The starting design was a 70-residue minibinder of two helices joined by a loop. It lay against a largely helical face of a type II toxin-antitoxin system RelE/ParE family toxin from Dietzia. All structures and outcomes described here are computed predictions, with no affinity measurements behind them.

Target sequence: MATFRLSESARDDIASILWWSFEQFGDQARKRYEALIVAAIRDAASASDVPGLVERPELGDGVVSWHLSNSRGRSSGGRVGRPRHFLVCRFDGGVLVVGRVLHDAMDVGQHVDPAHDWD

Starting binder: SKIKELIKIAKEGAKIELKILLEDLGNSDDAEDSEDVLVKIMSAISKVIDRAGKFIKKLREKEIFEFFKQ

Folding the sequences together gives this model.
Amino acid sequence: MATFRLSESARDDIASILWWSFEQFGDQARKRYEALIVAAIRDAASASDVPGLVERPELGDGVVSWHLSNSRGRSSGGRVGRPRHFLVCRFDGGVLVVGRVLHDAMDVGQHVDPAHDWD
Amino acid sequence: SKIKELIKIAKEGAKIELKILLEDLGNSDDAEDSEDVLVKIMSAISKVIDRAGKFIKKLREKEIFEFFKQ
Repeated sequence: MATFRLSESARDDIASILWWSFEQFGDQARKRYEALIVAAIRDAASASDVPGLVERPELGDGVVSWHLSNSRGRSSGGRVGRPRHFLVCRFDGGVLVVGRVLHDAMDVGQHVDPAHDWD
Repeated sequence: SKIKELIKIAKEGAKIELKILLEDLGNSDDAEDSEDVLVKIMSAISKVIDRAGKFIKKLREKEIFEFFKQ
């Protein structure tokens, strides 16, 4: 069973994304995106060799990303047509730490604080 | 309108409630499996959004009623 942890920043990101999805697209769309995020965290935590983990050295040593589109086939809540978010992750002692969940159009350098986002 | 301002306050209150709730949940990971913590986090977010959404919907219905009363 895969071991993972969500930082406080990642939890806040998820809440904001789901609130935004609810406001823009309604409750069913929010629930579908919720299921997709869950699938993505599980996929990323299980992925020793799964295509989809992308090294992101510009965000820090050992940082990888997992785009939610990589998990579209595994979500339980119906299909999300064009997911626009990715997980920012790091392995810490064999535990996947999800530090942020960001929109792929964002300036990622402004949104990752290496001193705080991994706690 | 006053009802539109109340909707704005309700949205902001929901965001604050989520932040507080998620901070409280983050302190319980010593004894729990990763999957169990994930389920708790996602359930907490879902419940807050459901409740705030129902409340905002009622405010919007009241706003429509007040509009047609004028």

The binder's second helix made most of the contacts, running from the target's strand residue Phe4, past Ile14, Ala15 and Leu18, to Trp19 and Phe22. Its first helix also leaned on target Trp19 and Arg11. Salt bridges to target Asp12, Glu23, Arg30 and Arg42 bordered this mostly nonpolar surface. The design served as the current lead until a mutant surpassed it.

The mutant E35W/L38Q/I45L altered the second helix, where Glu35 paired with target Arg42, Glu35 and Leu38 rested on target Phe4, and Ile45 met target Ala15 and Leu18. With these mutations included, the binder was predicted to fall far short of the current lead. No reliable pose emerged. Losing an ion pair while making a nonpolar contact polar could account for this, although no single mutation could be blamed.

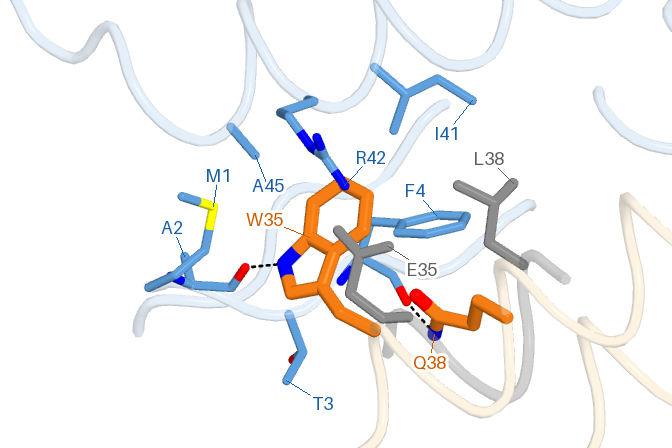
E35W and L38Q near target Phe4, Ile41 and Arg42, with old side chains gray, new ones orange and target residues blue. Only one of the repeated predictions is pictured each time, with dashes for its possible hydrogen bonds; a bond that most other predictions lack is treated as absent in the text.

In A14W/L25Q/D50E, the original Ala14 touched target Trp19, Leu25 grazed target Arg11, and Asp50 bridged to target Arg30 while lying near the like charge of target Asp27. The mutant was predicted to leave binding essentially unchanged and was not kept. Trp14 reached target Ala15 as well as Trp19, Gln25 made no lasting contact, and Glu50 preserved both the attraction and the repulsion. Small gains and losses may have cancelled.

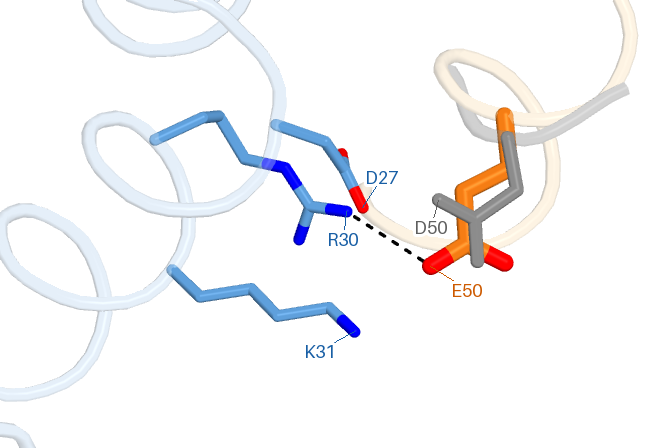
D50E beside target Asp27, Arg30 and Lys31.

K11Y/S34N/V37I replaced Lys11, which lay on target Trp19 and paired with target Glu23; Ser34, which hydrogen-bonded to the backbone of target Phe4; and Val37, which brushed target Arg11. The modelled interface was much poorer than the current lead's. Tyr11 still touched both partners but could form no salt bridge, Asn34 met target Thr3 and Phe4 without the hydrogen bond, and Ile37 had no steady partner. The lost polar interactions were plausible causes, as was added bulk beside the strand.

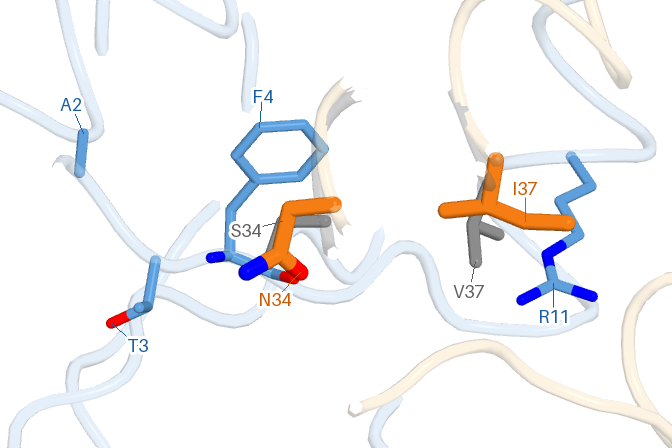
S34N and V37I with target Thr3, Phe4 and Arg11.

A52I enlarged an alanine that rested on target Trp19. The sequence containing it was predicted to bind about as tightly as the current lead, which was retained. Ile52 touched the same ring and nothing new, suggesting that the position had spare room but little to offer a larger side chain.

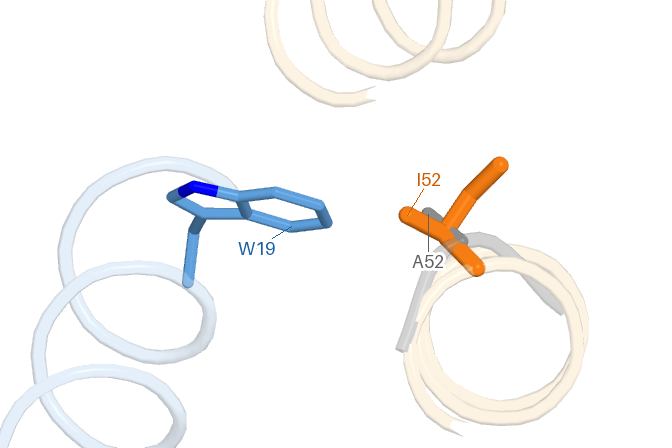
A52I next to target Trp19.

I49T changed an isoleucine nestled among target Leu18, Trp19, Phe22 and Arg30. By the prediction, this mutation probably impaired binding severely, and the binder could no longer be placed with confidence. Threonine keeps isoleucine's branching but is shorter and carries a hydroxyl, so it presumably filled this hydrophobic site poorly. As a lone substitution, it marked position 49 as an anchor.

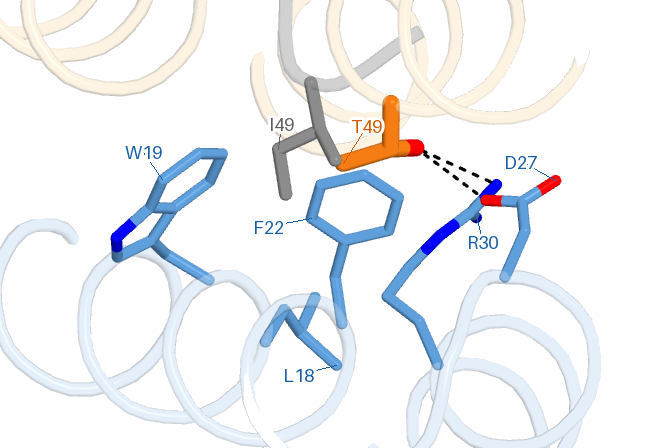
I49T among target Leu18, Trp19, Phe22 and Arg30.

D33M fell in the loop, where Asp33 made only glancing contact with target Met1. A binder carrying it was expected to underperform the current lead. Met33 packed against target Phe4 and Leu6 and formed a backbone hydrogen bond with Phe4, but binder Ser34 lost its hold on that residue and binder Ile41 left target Arg11. The new contacts apparently came at the expense of the existing fit.

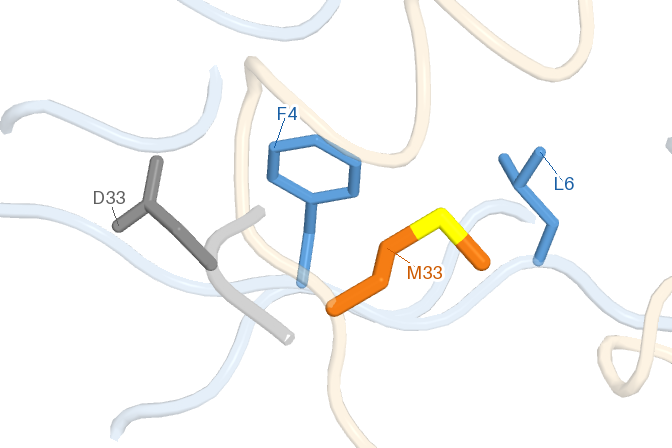
D33M near target Phe4 and Leu6, with the old binder superimposed on the new pose.

L22D/S34L/I45V changed Leu22, which lay against target Arg11, along with Ser34 at target Phe4 and Ile45 at target Ala15 and Leu18. In the calculations, the combination weakened binding greatly and gave no dependable pose. Aspartate might seem a natural partner for arginine, but it would also place a negative charge near target Asp12. Crowding by Leu34 or a gap left by Val45 could equally have contributed.

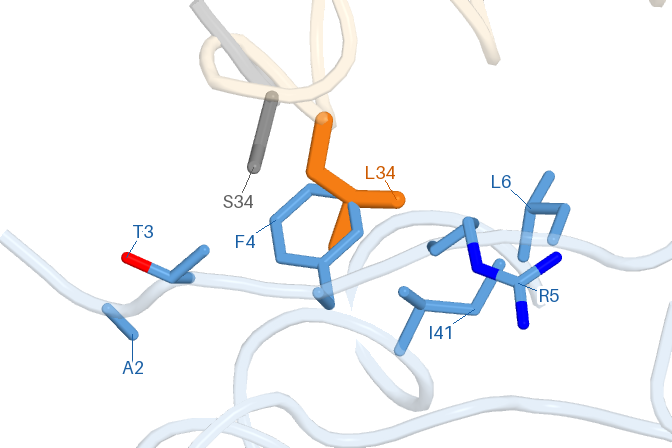
S34L near target Phe4, Leu6 and Ile41, with the mutant superimposed on the earlier design's pose.

L38N/I45L/I49V altered three hydrophobic residues along the second helix, whose contacts stretched from target Phe4 through Ala15 and Leu18 to Phe22. The predicted interface was far inferior to the current lead's, and its geometry remained uncertain. Valine, like threonine, shortened the anchor at 49, while asparagine made position 38 polar. Either could have sufficed, leaving the effect of I45L unresolved.

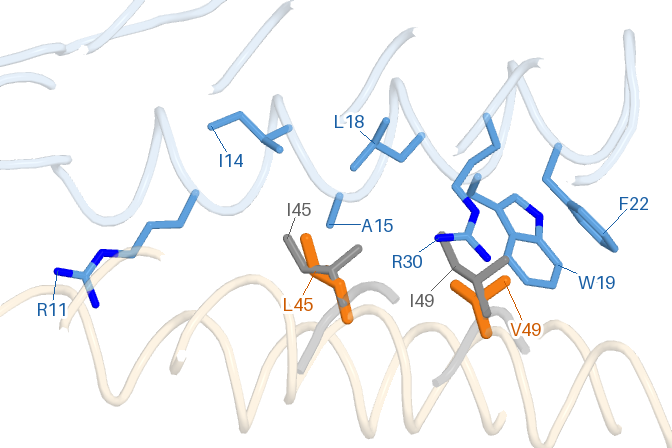
I49V and I45L near target Ala15, Leu18, Trp19 and Phe22, with the mutant superimposed on the earlier design's pose.

G53A added a methyl group to a second-helix glycine that scarcely reached target Phe22. This sequence was predicted to bind more tightly, and it became the current lead. Ala53 packed against target Phe22 and Asp27, binder Ile56 also gained contact with Phe22, and binder Ser46 hydrogen-bonded to target Glu34. The methyl group probably filled a small gap, and alanine's greater helix propensity may have steadied the segment.

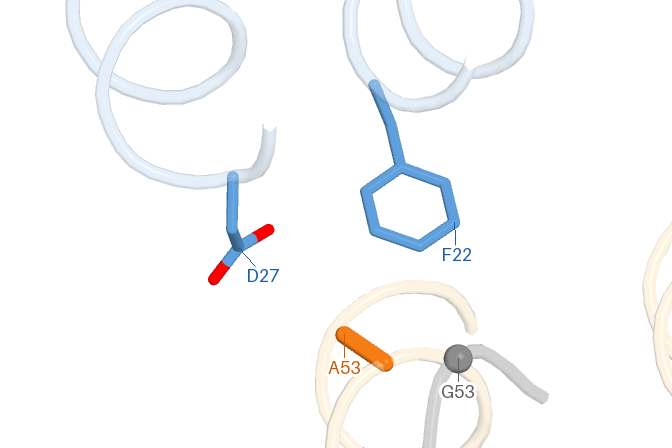
G53A beside target Phe22 and Asp27.

S46R/I49L/I64A, built on the Ala53 design, replaced Ser46, which hydrogen-bonded to target Arg30 and Glu34, the Ile49 anchor, and Ile64, which had no regular target contact. The model indicated that it probably impaired binding. Arg46 formed a salt bridge with target Glu34 but brought its positive charge close to target Arg30. Leu49 kept the anchor's partners and Ala64 stayed clear of the target, while binder Lys11, Ala14 and Ala52 stopped packing on target Trp19. Charge repulsion was one possible cause among these changes.

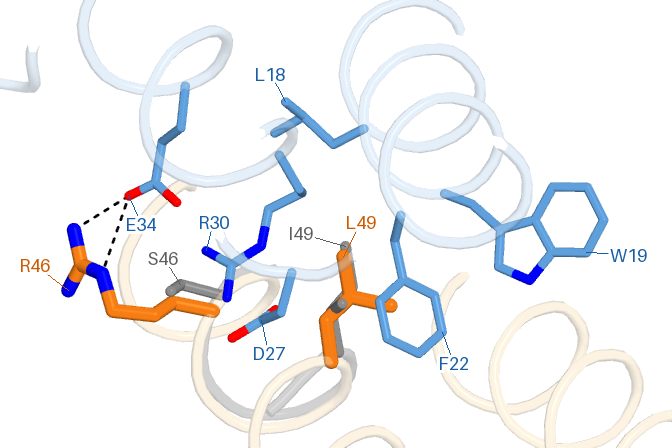
I49L and S46R with target Leu18, Trp19, Phe22, Arg30 and Glu34.

G26N/S34G/I41L involved Gly26, which just reached target Arg11; Ser34, bonded to the backbone of target Phe4; and Ile41, which packed on target Arg11. With all three included, the binder was predicted to outbind the current lead, and it took that place. Asn26 hydrogen-bonded to target Arg11 and touched Glu8, Leu41 stayed against Arg11, and Gly34 all but released Phe4. Binder Leu22 gained target Asp12 and Ala15, and binder Leu38 gained target Leu6. A closer fit around the arginine was a reasonable explanation, though the credit belonged to the set. The Ser34 hydrogen bond was evidently dispensable in this setting.

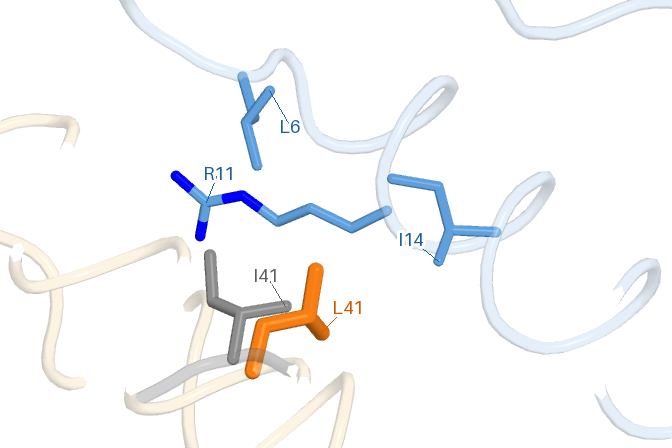
I41L with target Leu6, Arg11 and Ile14.

K11L/E35D/S46G, made on this new lead, changed Lys11 at target Trp19 and Glu23, Glu35 at target Arg42, and Ser46 at target Arg30. The calculations predicted weaker binding. Asp35 retained its salt bridge and touched target Phe4, but Leu11 kept only the Trp19 contact and Gly46 lost the hydrogen bond. As with Tyr11, removing the lysine's charge accompanied a decline, although a glycine in mid-helix may also have been costly.

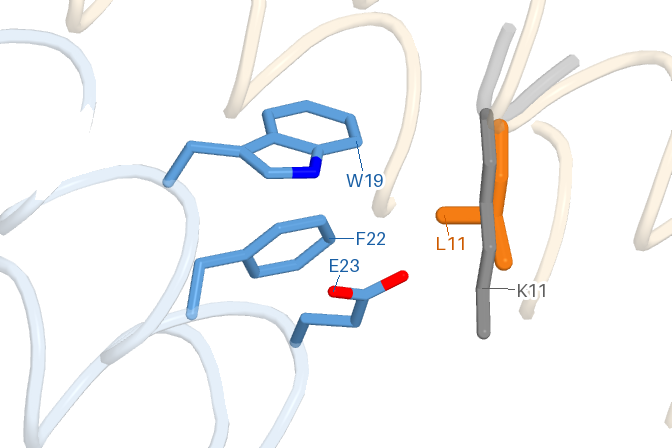
K11L near target Trp19, Phe22 and Glu23.

K2E reversed a charge near the binder's amino terminus, where Lys2 made no sustained contact with the target. The modelled interface was about equal to the current lead's, and the mutation was not adopted. Glu2 likewise stayed away from the target, presumably too distant for its charge to matter.

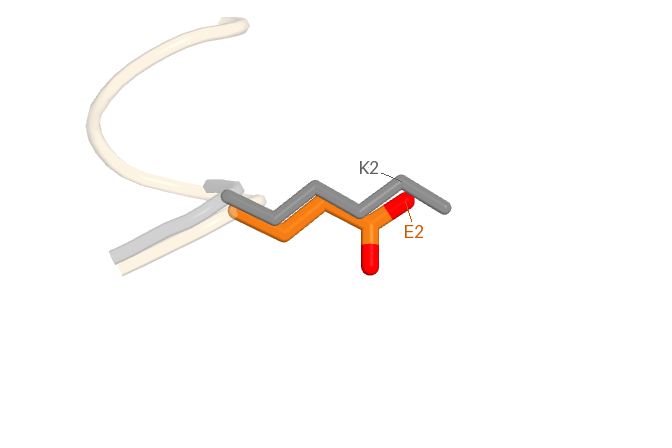
K2E, with no target residue close enough to be drawn.

L41P substituted the leucine lying against target Arg11. The resulting sequence was predicted to bind far more loosely. Pro41 only grazed target Leu6, and the losses spread: binder Asp29 gave up a salt bridge to target Arg11, Leu38 left target Leu6, and Met42 left target Ile37. Proline lacks the amide hydrogen that a helix requires, so it probably distorted the main binding helix as well as removing a contact.

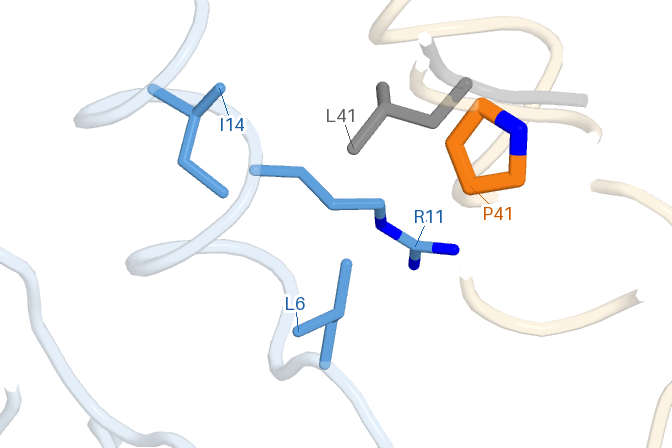
L41P with target Leu6, Arg11 and Ile14.

D50T removed the charge that attracted target Arg30 and repelled target Asp27. By the prediction it probably made little difference, and Asp50 was kept. Thr50 hydrogen-bonded to both target residues. Together with the Glu50 mutant, this suggested that different polar side chains could serve here, with relief from repulsion offsetting the lost salt bridge.

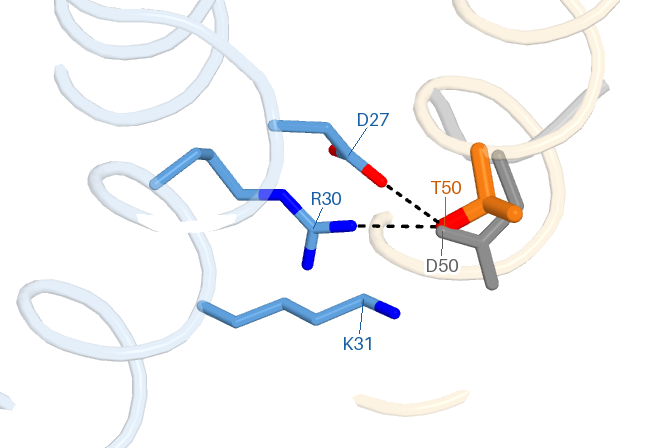
D50T beside target Asp27, Arg30 and Lys31.

I3T/D29A/I49L combined changes to Ile3, which had no stable target contact, Asp29, which paired with target Arg11, and the Ile49 anchor. This binder was expected to track the current lead closely and did not replace it. Thr3 stayed off the target, Ala29 only skimmed Arg11, and Leu49 held all the anchor's partners. The loop's salt bridge thus seemed expendable and leucine acceptable at 49. The same packing on target Trp19 was lost as in S46R/I49L/I64A, which pointed to S46R or I64A as the likelier source of that earlier decline.

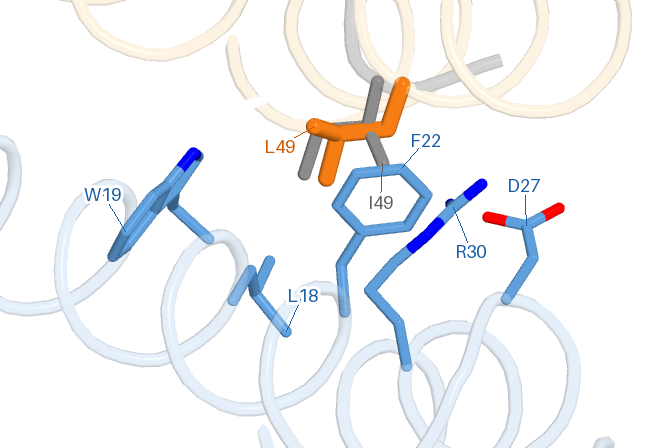
I49L among target Leu18, Trp19, Phe22 and Arg30.

A53P replaced the alanine that packed on target Phe22 and Asp27. It was computed to weaken binding sharply. Pro53 made no consistent contact and the pose shifted, with binder Lys11 losing target Trp19 and Glu23, and binder Leu18 also losing Trp19. The order of alanine over glycine over proline matched their helix propensities, suggesting that this position needed a regular helical backbone.

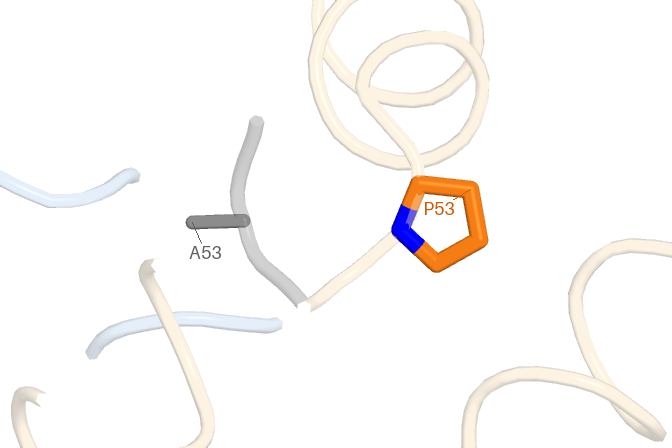
A53P with the old binder superimposed on the new pose and no target residue close enough to be drawn.

The best design overall was G26N/S34G/I41L/G53A. It had a confidently modelled interface and was predicted to bind far better than the starting design.

Final binder: SKIKELIKIAKEGAKIELKILLEDLNNSDDAEDGEDVLVKLMSAISKVIDRAAKFIKKLREKEIFEFFKQ

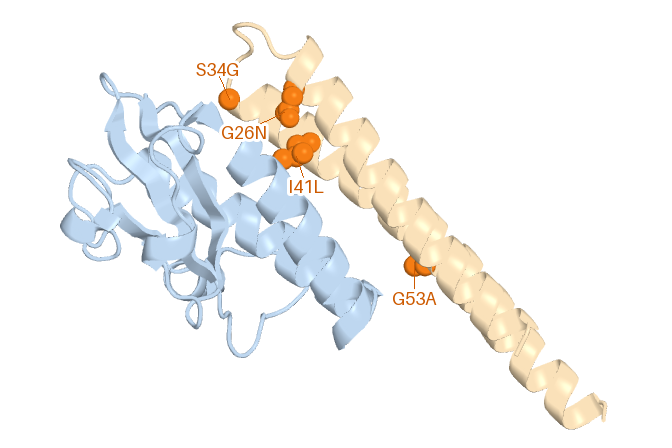
The final complex, with the target pale blue, the binder pale orange and side chains that differ from the start shown as orange spheres.

The predictions favored an unbroken second helix presenting a hydrophobic stripe to the target. Binder position 49 needed a full-sized aliphatic residue, isoleucine or leucine, against target Leu18, Trp19 and Phe22, and alanine suited position 53 beside Phe22. Binder Leu38, Leu41, Met42 and Ile45 continued the stripe toward target Phe4 and Leu6, although the individual needs of 38 and 45 were never isolated and 42 was never varied.

Around that stripe, the favored design had Leu22 and Asn26 at target Arg11, glycine at 34, Lys11 paired with target Glu23, Glu35 paired with target Arg42, and Ser46 at target Arg30; the evidence for these came from combined mutations. Position 50 accepted acidic or neutral polar residues, and extra bulk at 14 or 52 brought no evident gain. The predictions argued most clearly against proline in the binding helix and a small polar residue at 49. They also disfavored methionine at 33 and, less certainly, larger residues at 34, polar residues at 38 and a positive charge beside target Arg30.